Student: The target is the OCT domain of GTPase Obg from Lactobacillus acidophilus: YKAPQRNEFMVEKVGEHEFVVKGEQLERLVQMTNLDHQDGIMRLARRLKRLGVDDALREKGAVNGDDVAIGKFVFEFVQ

The starting nanobody is: QVQLQESGGGLVQAGGSLRLSCAASGRSISLLTMGWYRQAPGKEREFVATIDWLRSTNYADSVKGRFTISRDNAKNTVYLQMNSLKPEDTAVYYCAAGRYAYGSRKYDPESQDYWGQGTQVTVSS

The predicted pose of the binder on its target:
Amino acid sequence: YKAPQRNEFMVEKVGEHEFVVKGEQLERLVQMTNLDHQDGIMRLARRLKRLGVDDALREKGAVNGDDVAIGKFVFEFVQ
Amino acid sequence: QVQLQESGGGLVQAGGSLRLSCAASGRSISLLTMGWYRQAPGKEREFVATIDWLRSTNYADSVKGRFTISRDNAKNTVYLQMNSLKPEDTAVYYCAAGRYAYGSRKYDPESQDYWGQGTQVTVSS
């Protein structure tokens, strides 16, 4: 069985206000980001939006205030 | 949002055990990092234990081997099993929840989004 493409990801709704995003490259991107600084978080947010993560979450029904997990990084969805 | 309510505190003899519960309401805590902190009179609030949504745990050195944090997401509840209690464990214990579980500050009280009101634990010698 072949692994997904490098930039491929999946969004799962796991609760009424809870989503999990799975993908090796996205999880690596999160791991490489300095989450102690707002600049790092802002860069990550732009990168996730460019990769289509925001749109995919929206298509699955995510709204402002919902929890989103990518690996160990858990954040509030904000448009 | 999320409201946290601790229970299970009380007076116990040294060497005894106590189990704290933290019931969450308002919304699910399934993706949140949950934690326990404590504050003795005249001291700063200090980290005790955390458990993330992947059930990875961390403990303060002072409680390792004696305390166990766990979670039951179906009941929206977090527990702290405290064994081999010592007088120095006497404190108000607080349940806390947060989303950002990374970096050097993930155990810092300032990094938590939600806090409970606290429950007193008193360990007599």

Tutor: All structures and binding effects here are model predictions, not experimental findings.

Student: Numbering sequentially along the chain, what does the binder's S30R/Y100F/D108E do to binding?

Tutor: Predicted binding improves, making this the baseline. In CDR1, residue 30 trades a backbone hydrogen bond to target E18 for packing against target V14. In CDR3, ring 100 shifts from target F73 and F75 to F75 and E76, while residue 108 has no lasting contact either way. Binder R27 gains a salt bridge to target E18. No single mutation can take the credit.

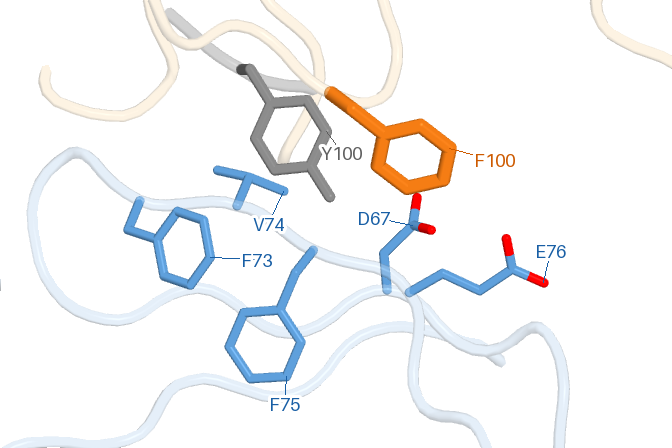
Y100F near target D67 and F73 to E76, with the old side chain gray, the new one orange and target residues blue. Each close-up shows one of several predicted models, with close polar atoms joined by dashes; the text follows the consensus of the predictions, so the two can differ.

Student: Does L31F/S56D/R99Y raise binding?

Tutor: No, it lowers predicted binding, so the baseline stays. Binder F31 reaches more of the target's strands than L31 does, and D56 pairs with target K72. However, Y99 gives up arginine's salt bridge to target D67 and hydrogen bond to the G65 backbone. That loss may outweigh the additions, though this step cannot separate them.

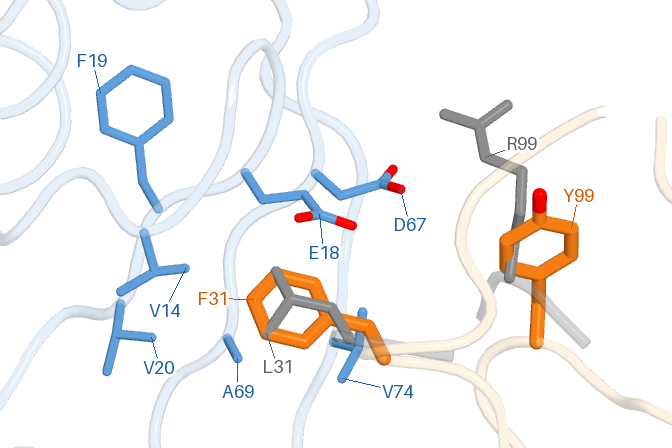
L31F/R99Y with target V14, E18, F19, V20, D67, A69 and V74.

Student: Does R105A/Y107G/E110F leave binding unchanged?

Tutor: No, modelled binding goes down. None of these CDR3 positions holds the target before or after, yet binder R99 loses target G65 and binder F100 loses target F75. An altered loop shape may be responsible.

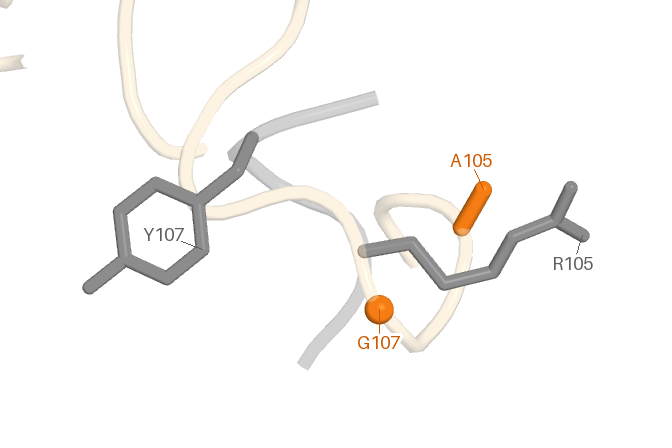
R105A/Y107G, with the old binder overlaid on the new pose.

Student: Gain, loss or no change from R105A alone?

Tutor: Essentially no predicted change, and it is not kept. R105 has no stable partner, and alanine only grazes target D36. The previous loss therefore probably involves Y107G, E110F or the combination.

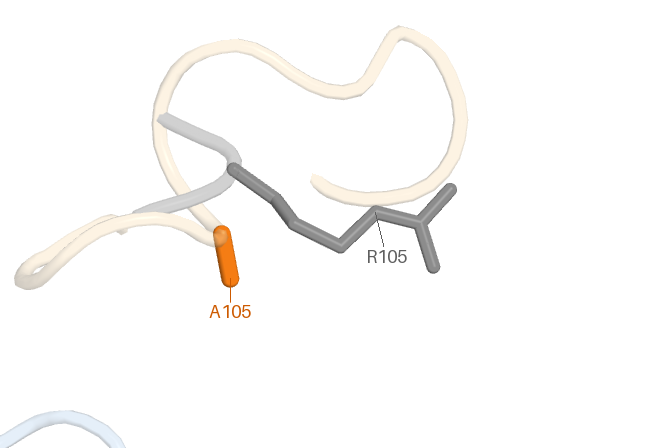
R105A, with no target residue near enough to draw.

Student: Summarise the binding consequence of W53S.

Tutor: Greatly reduced binding is predicted. In CDR2, W53 lies against target V20, A69 and G71 and hydrogen-bonds to the G71 backbone. With serine, the binder cannot be placed reliably. This suggests the large ring is an anchor, covering a hydrophobic patch that serine cannot.

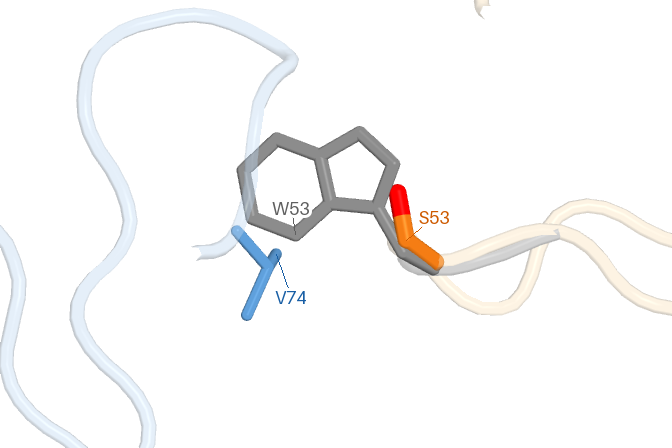
W53S and target V74, with the old binder overlaid on the new pose.

Student: Say whether F100Y raises binding.

Tutor: It doesn't; predicted binding is about flat, and F100 stays. Both rings rest on target F75 and E76. Tyrosine adds a hydrogen bond to E76, but binder R27 loses its salt bridge and binder K106 approaches the like-charged target K72, possibly cancelling any benefit.

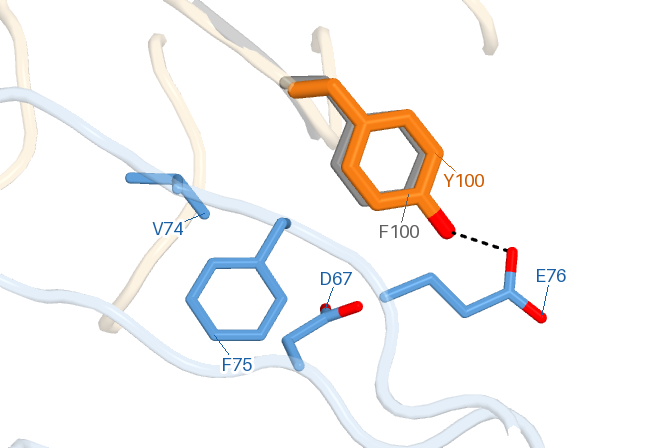
F100Y beside target D67, V74, F75 and E76.

Student: Is binding the same after L31G/F100Y/G103D?

Tutor: No, it is predicted to fall sharply, with no dependable bound arrangement. Glycine removes the side chain that meets target E18, D67 and A69, while D103 puts a negative charge where the binder skirts target D36. Either could hurt, and both are likelier causes than F100Y, which is neutral alone on this baseline.

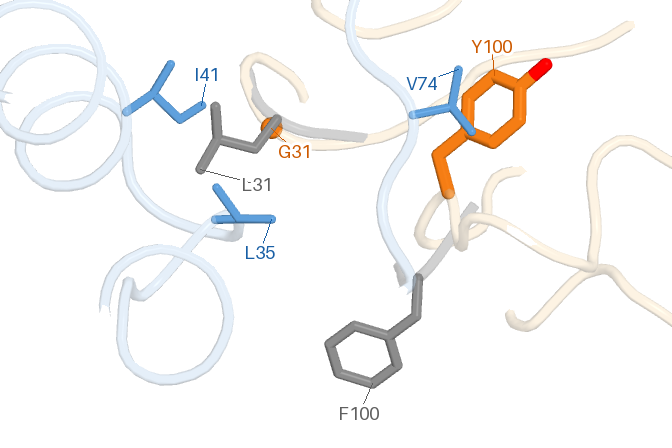
L31G/F100Y and target L35, I41 and V74, with the old binder overlaid on the new pose.

Student: Gain, loss or no change from S28Y/W53Y/R99Y?

Tutor: A large predicted loss, with the placement too uncertain to read new contacts. Binder S28 only brushes target E18, but W53 covers the target's V20 patch and R99 pairs with target D67. Replacing those two together plausibly removes too much support.

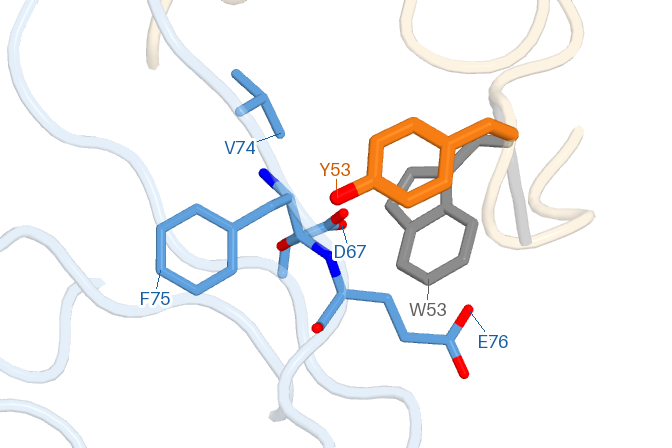
W53Y and target D67, V74, F75 and E76, with the old binder overlaid on the new pose.

Student: How does G98R affect binding?

Tutor: It enhances predicted binding and joins the baseline. Neither glycine nor arginine steadily touches the target, but further along CDR3, A101 and G103 gain backbone-to-backbone hydrogen bonds with target V74 and L35 respectively, and binder Y102 meets target F75. Replacing a flexible glycine may settle the loop into a better fit.

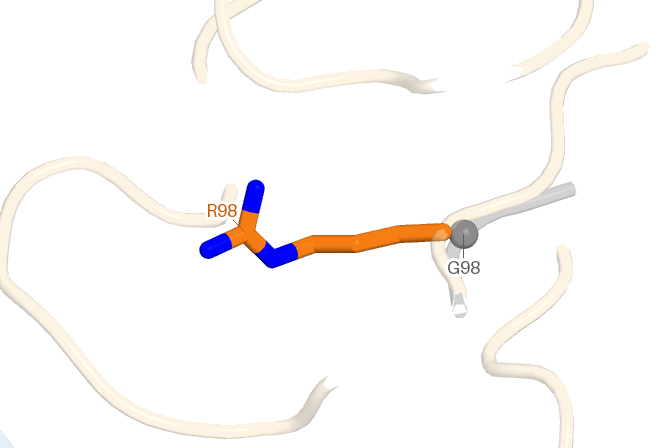
G98R, with no target residue near enough to draw.

Student: Does A101M raise binding?

Tutor: It doesn't; computed binding is roughly level, so A101 remains. Methionine keeps alanine's packing and backbone hydrogen bond with target V74, and its extra length finds no new partner.

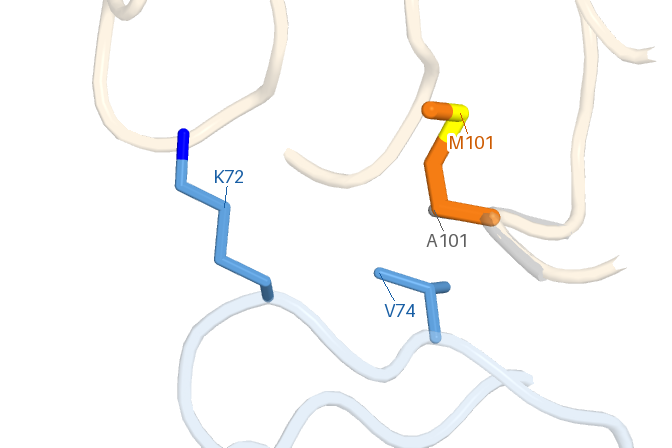
A101M beside target K72 and V74.

Student: On this baseline, does F100Y leave binding unchanged?

Tutor: No, predicted binding now goes down. The ring keeps its contacts with target V74, F75 and E76 and again adds a hydrogen bond to E76. Meanwhile, binder D52 and S56 lose their polar links to target K72, which may explain the decline. A mutation that is neutral in one background can be costly in another.

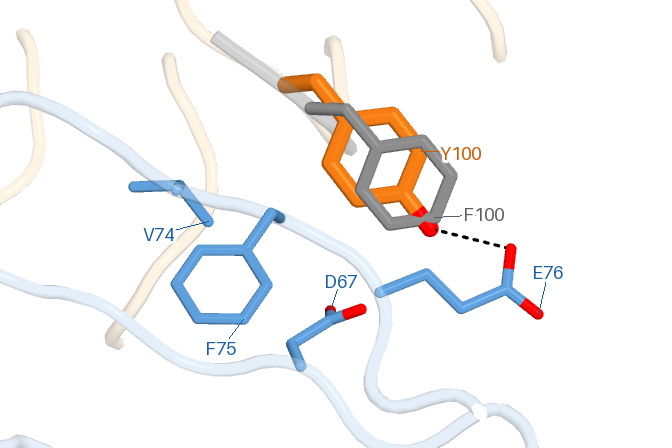
F100Y with target D67, V74, F75 and E76.

Student: Gain, loss or no change from R30W?

Tutor: A large loss in the model. Both side chains lean on target V14, but binder L31, D52 and L54 lose contacts with target V68, K72 and G71 respectively. The rigid, bulky ring may shift the binder enough to disturb CDR2.

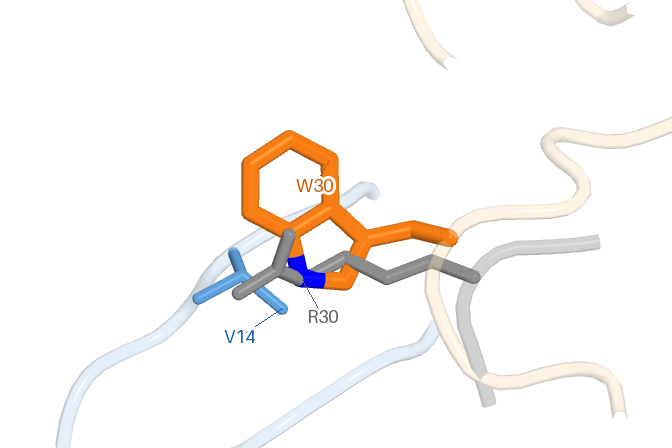
R30W next to target V14.

Student: Summarise the effect of S28Y on its own.

Tutor: Reduced binding is predicted. Where serine hardly reaches target E18, tyrosine packs against target H17 and D67. CDR1 gains hydrogen bonds too, but its R30 and L31 lose target V14 and V68 respectively. The new contacts seem to come at the expense of existing ones.

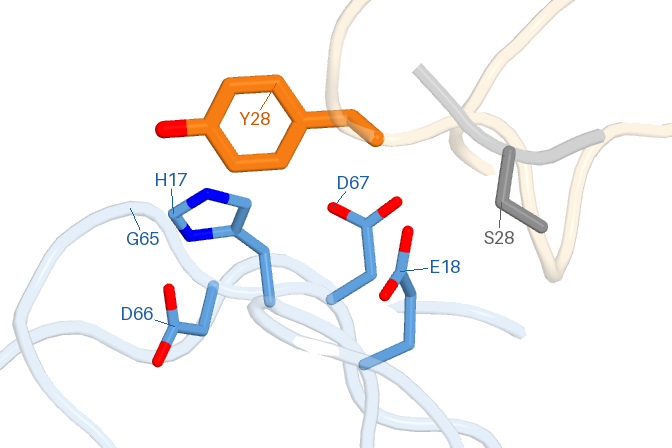
S28Y and target H17, E18, G65, D66 and D67, with the old binder overlaid on the new pose.

Student: Say whether Y102Q raises binding.

Tutor: It does, slightly, in the prediction, and it enters the baseline. Tyrosine touches target L35, I41 and F73 to F75. Glutamine keeps L35 and F73 and hydrogen-bonds to the V74 backbone, while binder A101 loses its hold on V74. Binder R99 also gains a salt bridge to target E76. These polar links may just outweigh the lost packing.

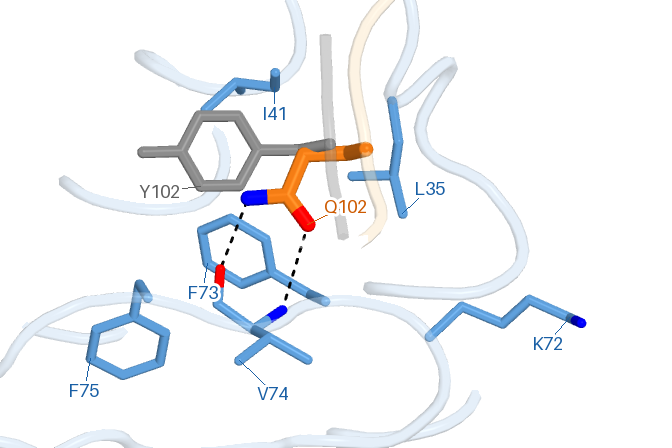
Y102Q among target L35, I41, K72, F73, V74 and F75.

Student: Does R27L leave binding unchanged?

Tutor: No, expected binding drops. Arginine rests against target H17, whereas leucine finds no lasting contact, perhaps because it is shorter. The salt bridge from binder R99 to target E76 also disappears.

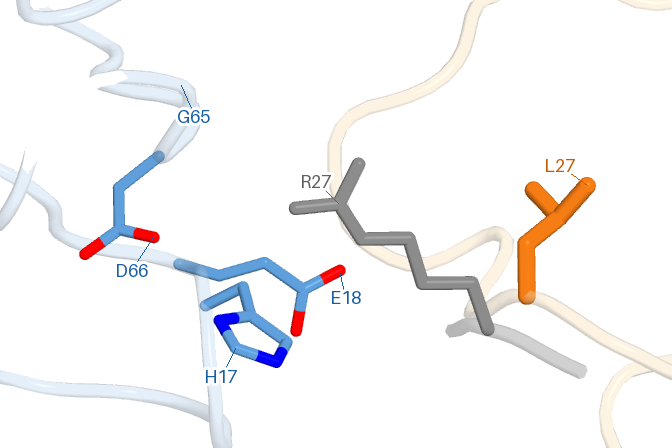
R27L with target H17, E18, G65 and D66.

Student: Gain, loss or no change from A101K?

Tutor: A large predicted loss. Alanine lightly touches target K72 and V74; lysine holds neither, and binder D52 loses its salt bridge to K72. Since methionine is tolerated here, albeit on an earlier baseline, repulsion from target K72 is a likelier cause than size.

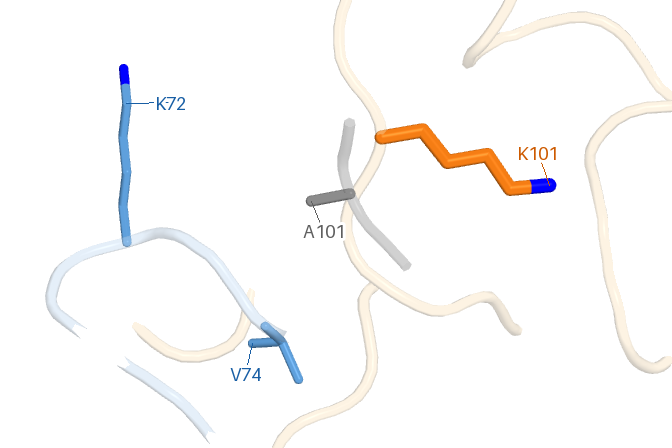
A101K with target K72 and V74.

Student: What is the consequence of S104K?

Tutor: Slightly weaker predicted binding. Serine skims target D36, and lysine skims D36 and H37 without forming a salt bridge. The contacts do not explain the small decline.

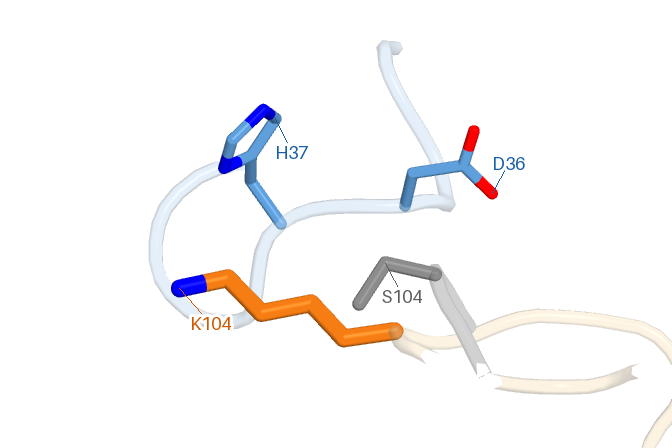
S104K near target D36 and H37.

Student: Does R99K raise binding?

Tutor: No, it lowers predicted binding substantially. Arginine links target D67, E76 and the G65 backbone, while lysine retains only E76. Binder G103 also loses its backbone bond to target L35. Positive charge alone appears insufficient: arginine's broad guanidinium group can engage several partners at once.

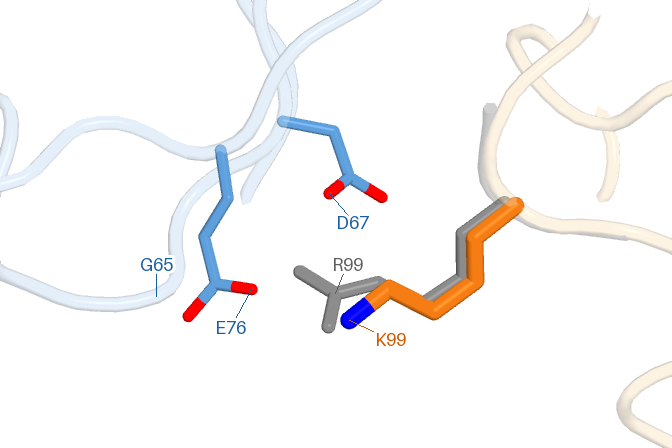
R99K with target G65, D67 and E76.

Student: Is binding unchanged by S28N?

Tutor: No, modelled binding goes down. Asparagine adds only glancing contacts with target V14 and G15 to serine's faint one with E18. As with S28Y, binder L31 loses target V68, suggesting that larger residues here disturb nearby packing.

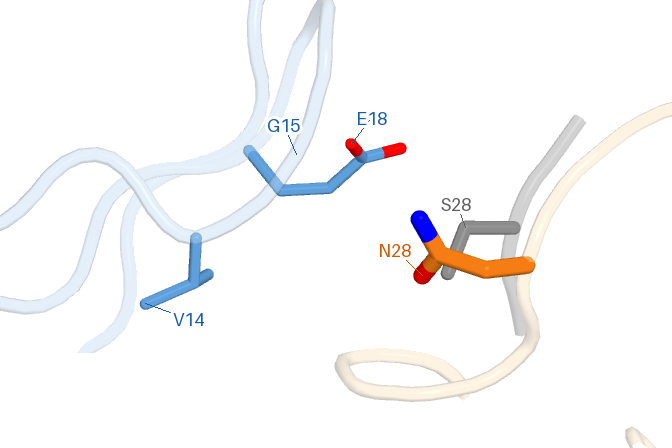
S28N near target V14, G15 and E18.

Student: Which design is best overall?

Tutor: The one carrying S30R/G98R/Y100F/Y102Q/D108E. It is predicted to bind far better than the start, with a confidently modelled interface.

Its sequence is: QVQLQESGGGLVQAGGSLRLSCAASGRSIRLLTMGWYRQAPGKEREFVATIDWLRSTNYADSVKGRFTISRDNAKNTVYLQMNSLKPEDTAVYYCAARRFAQGSRKYEPESQDYWGQGTQVTVSS

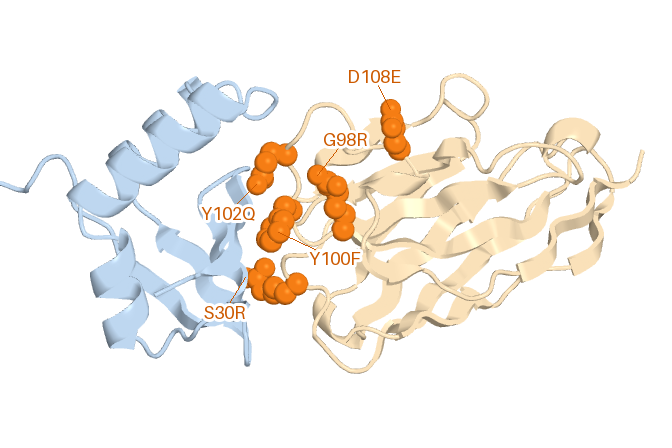
The final complex, with the target pale blue, the binder pale orange and side chains that differ from the start as orange spheres.

Student: What does this target want from a binder?

Tutor: The predictions favor two anchors: tryptophan at binder 53, over target V20, A69 and G71, and arginine at binder 99, joining target G65, D67 and E76. In CDR3 they also favor phenylalanine at 100 against target V74 to E76, arginine over glycine at 98, apparently for loop shape, and, narrowly, glutamine at 102 to reach the target's V74 backbone.

In CDR1 they favor arginines at 27 and 30, against target H17 and V14, and a small serine at 28. Binder L31's packing around target V68 and binder D52's salt bridge to target K72 look worth preserving, although neither residue is mutated alone.

They argue against shrinking binder W53, replacing R99 even with lysine, enlarging residue 28, or putting tryptophan at 30 or lysine at 101. Added contacts tend not to improve predicted binding when established ones are lost in exchange.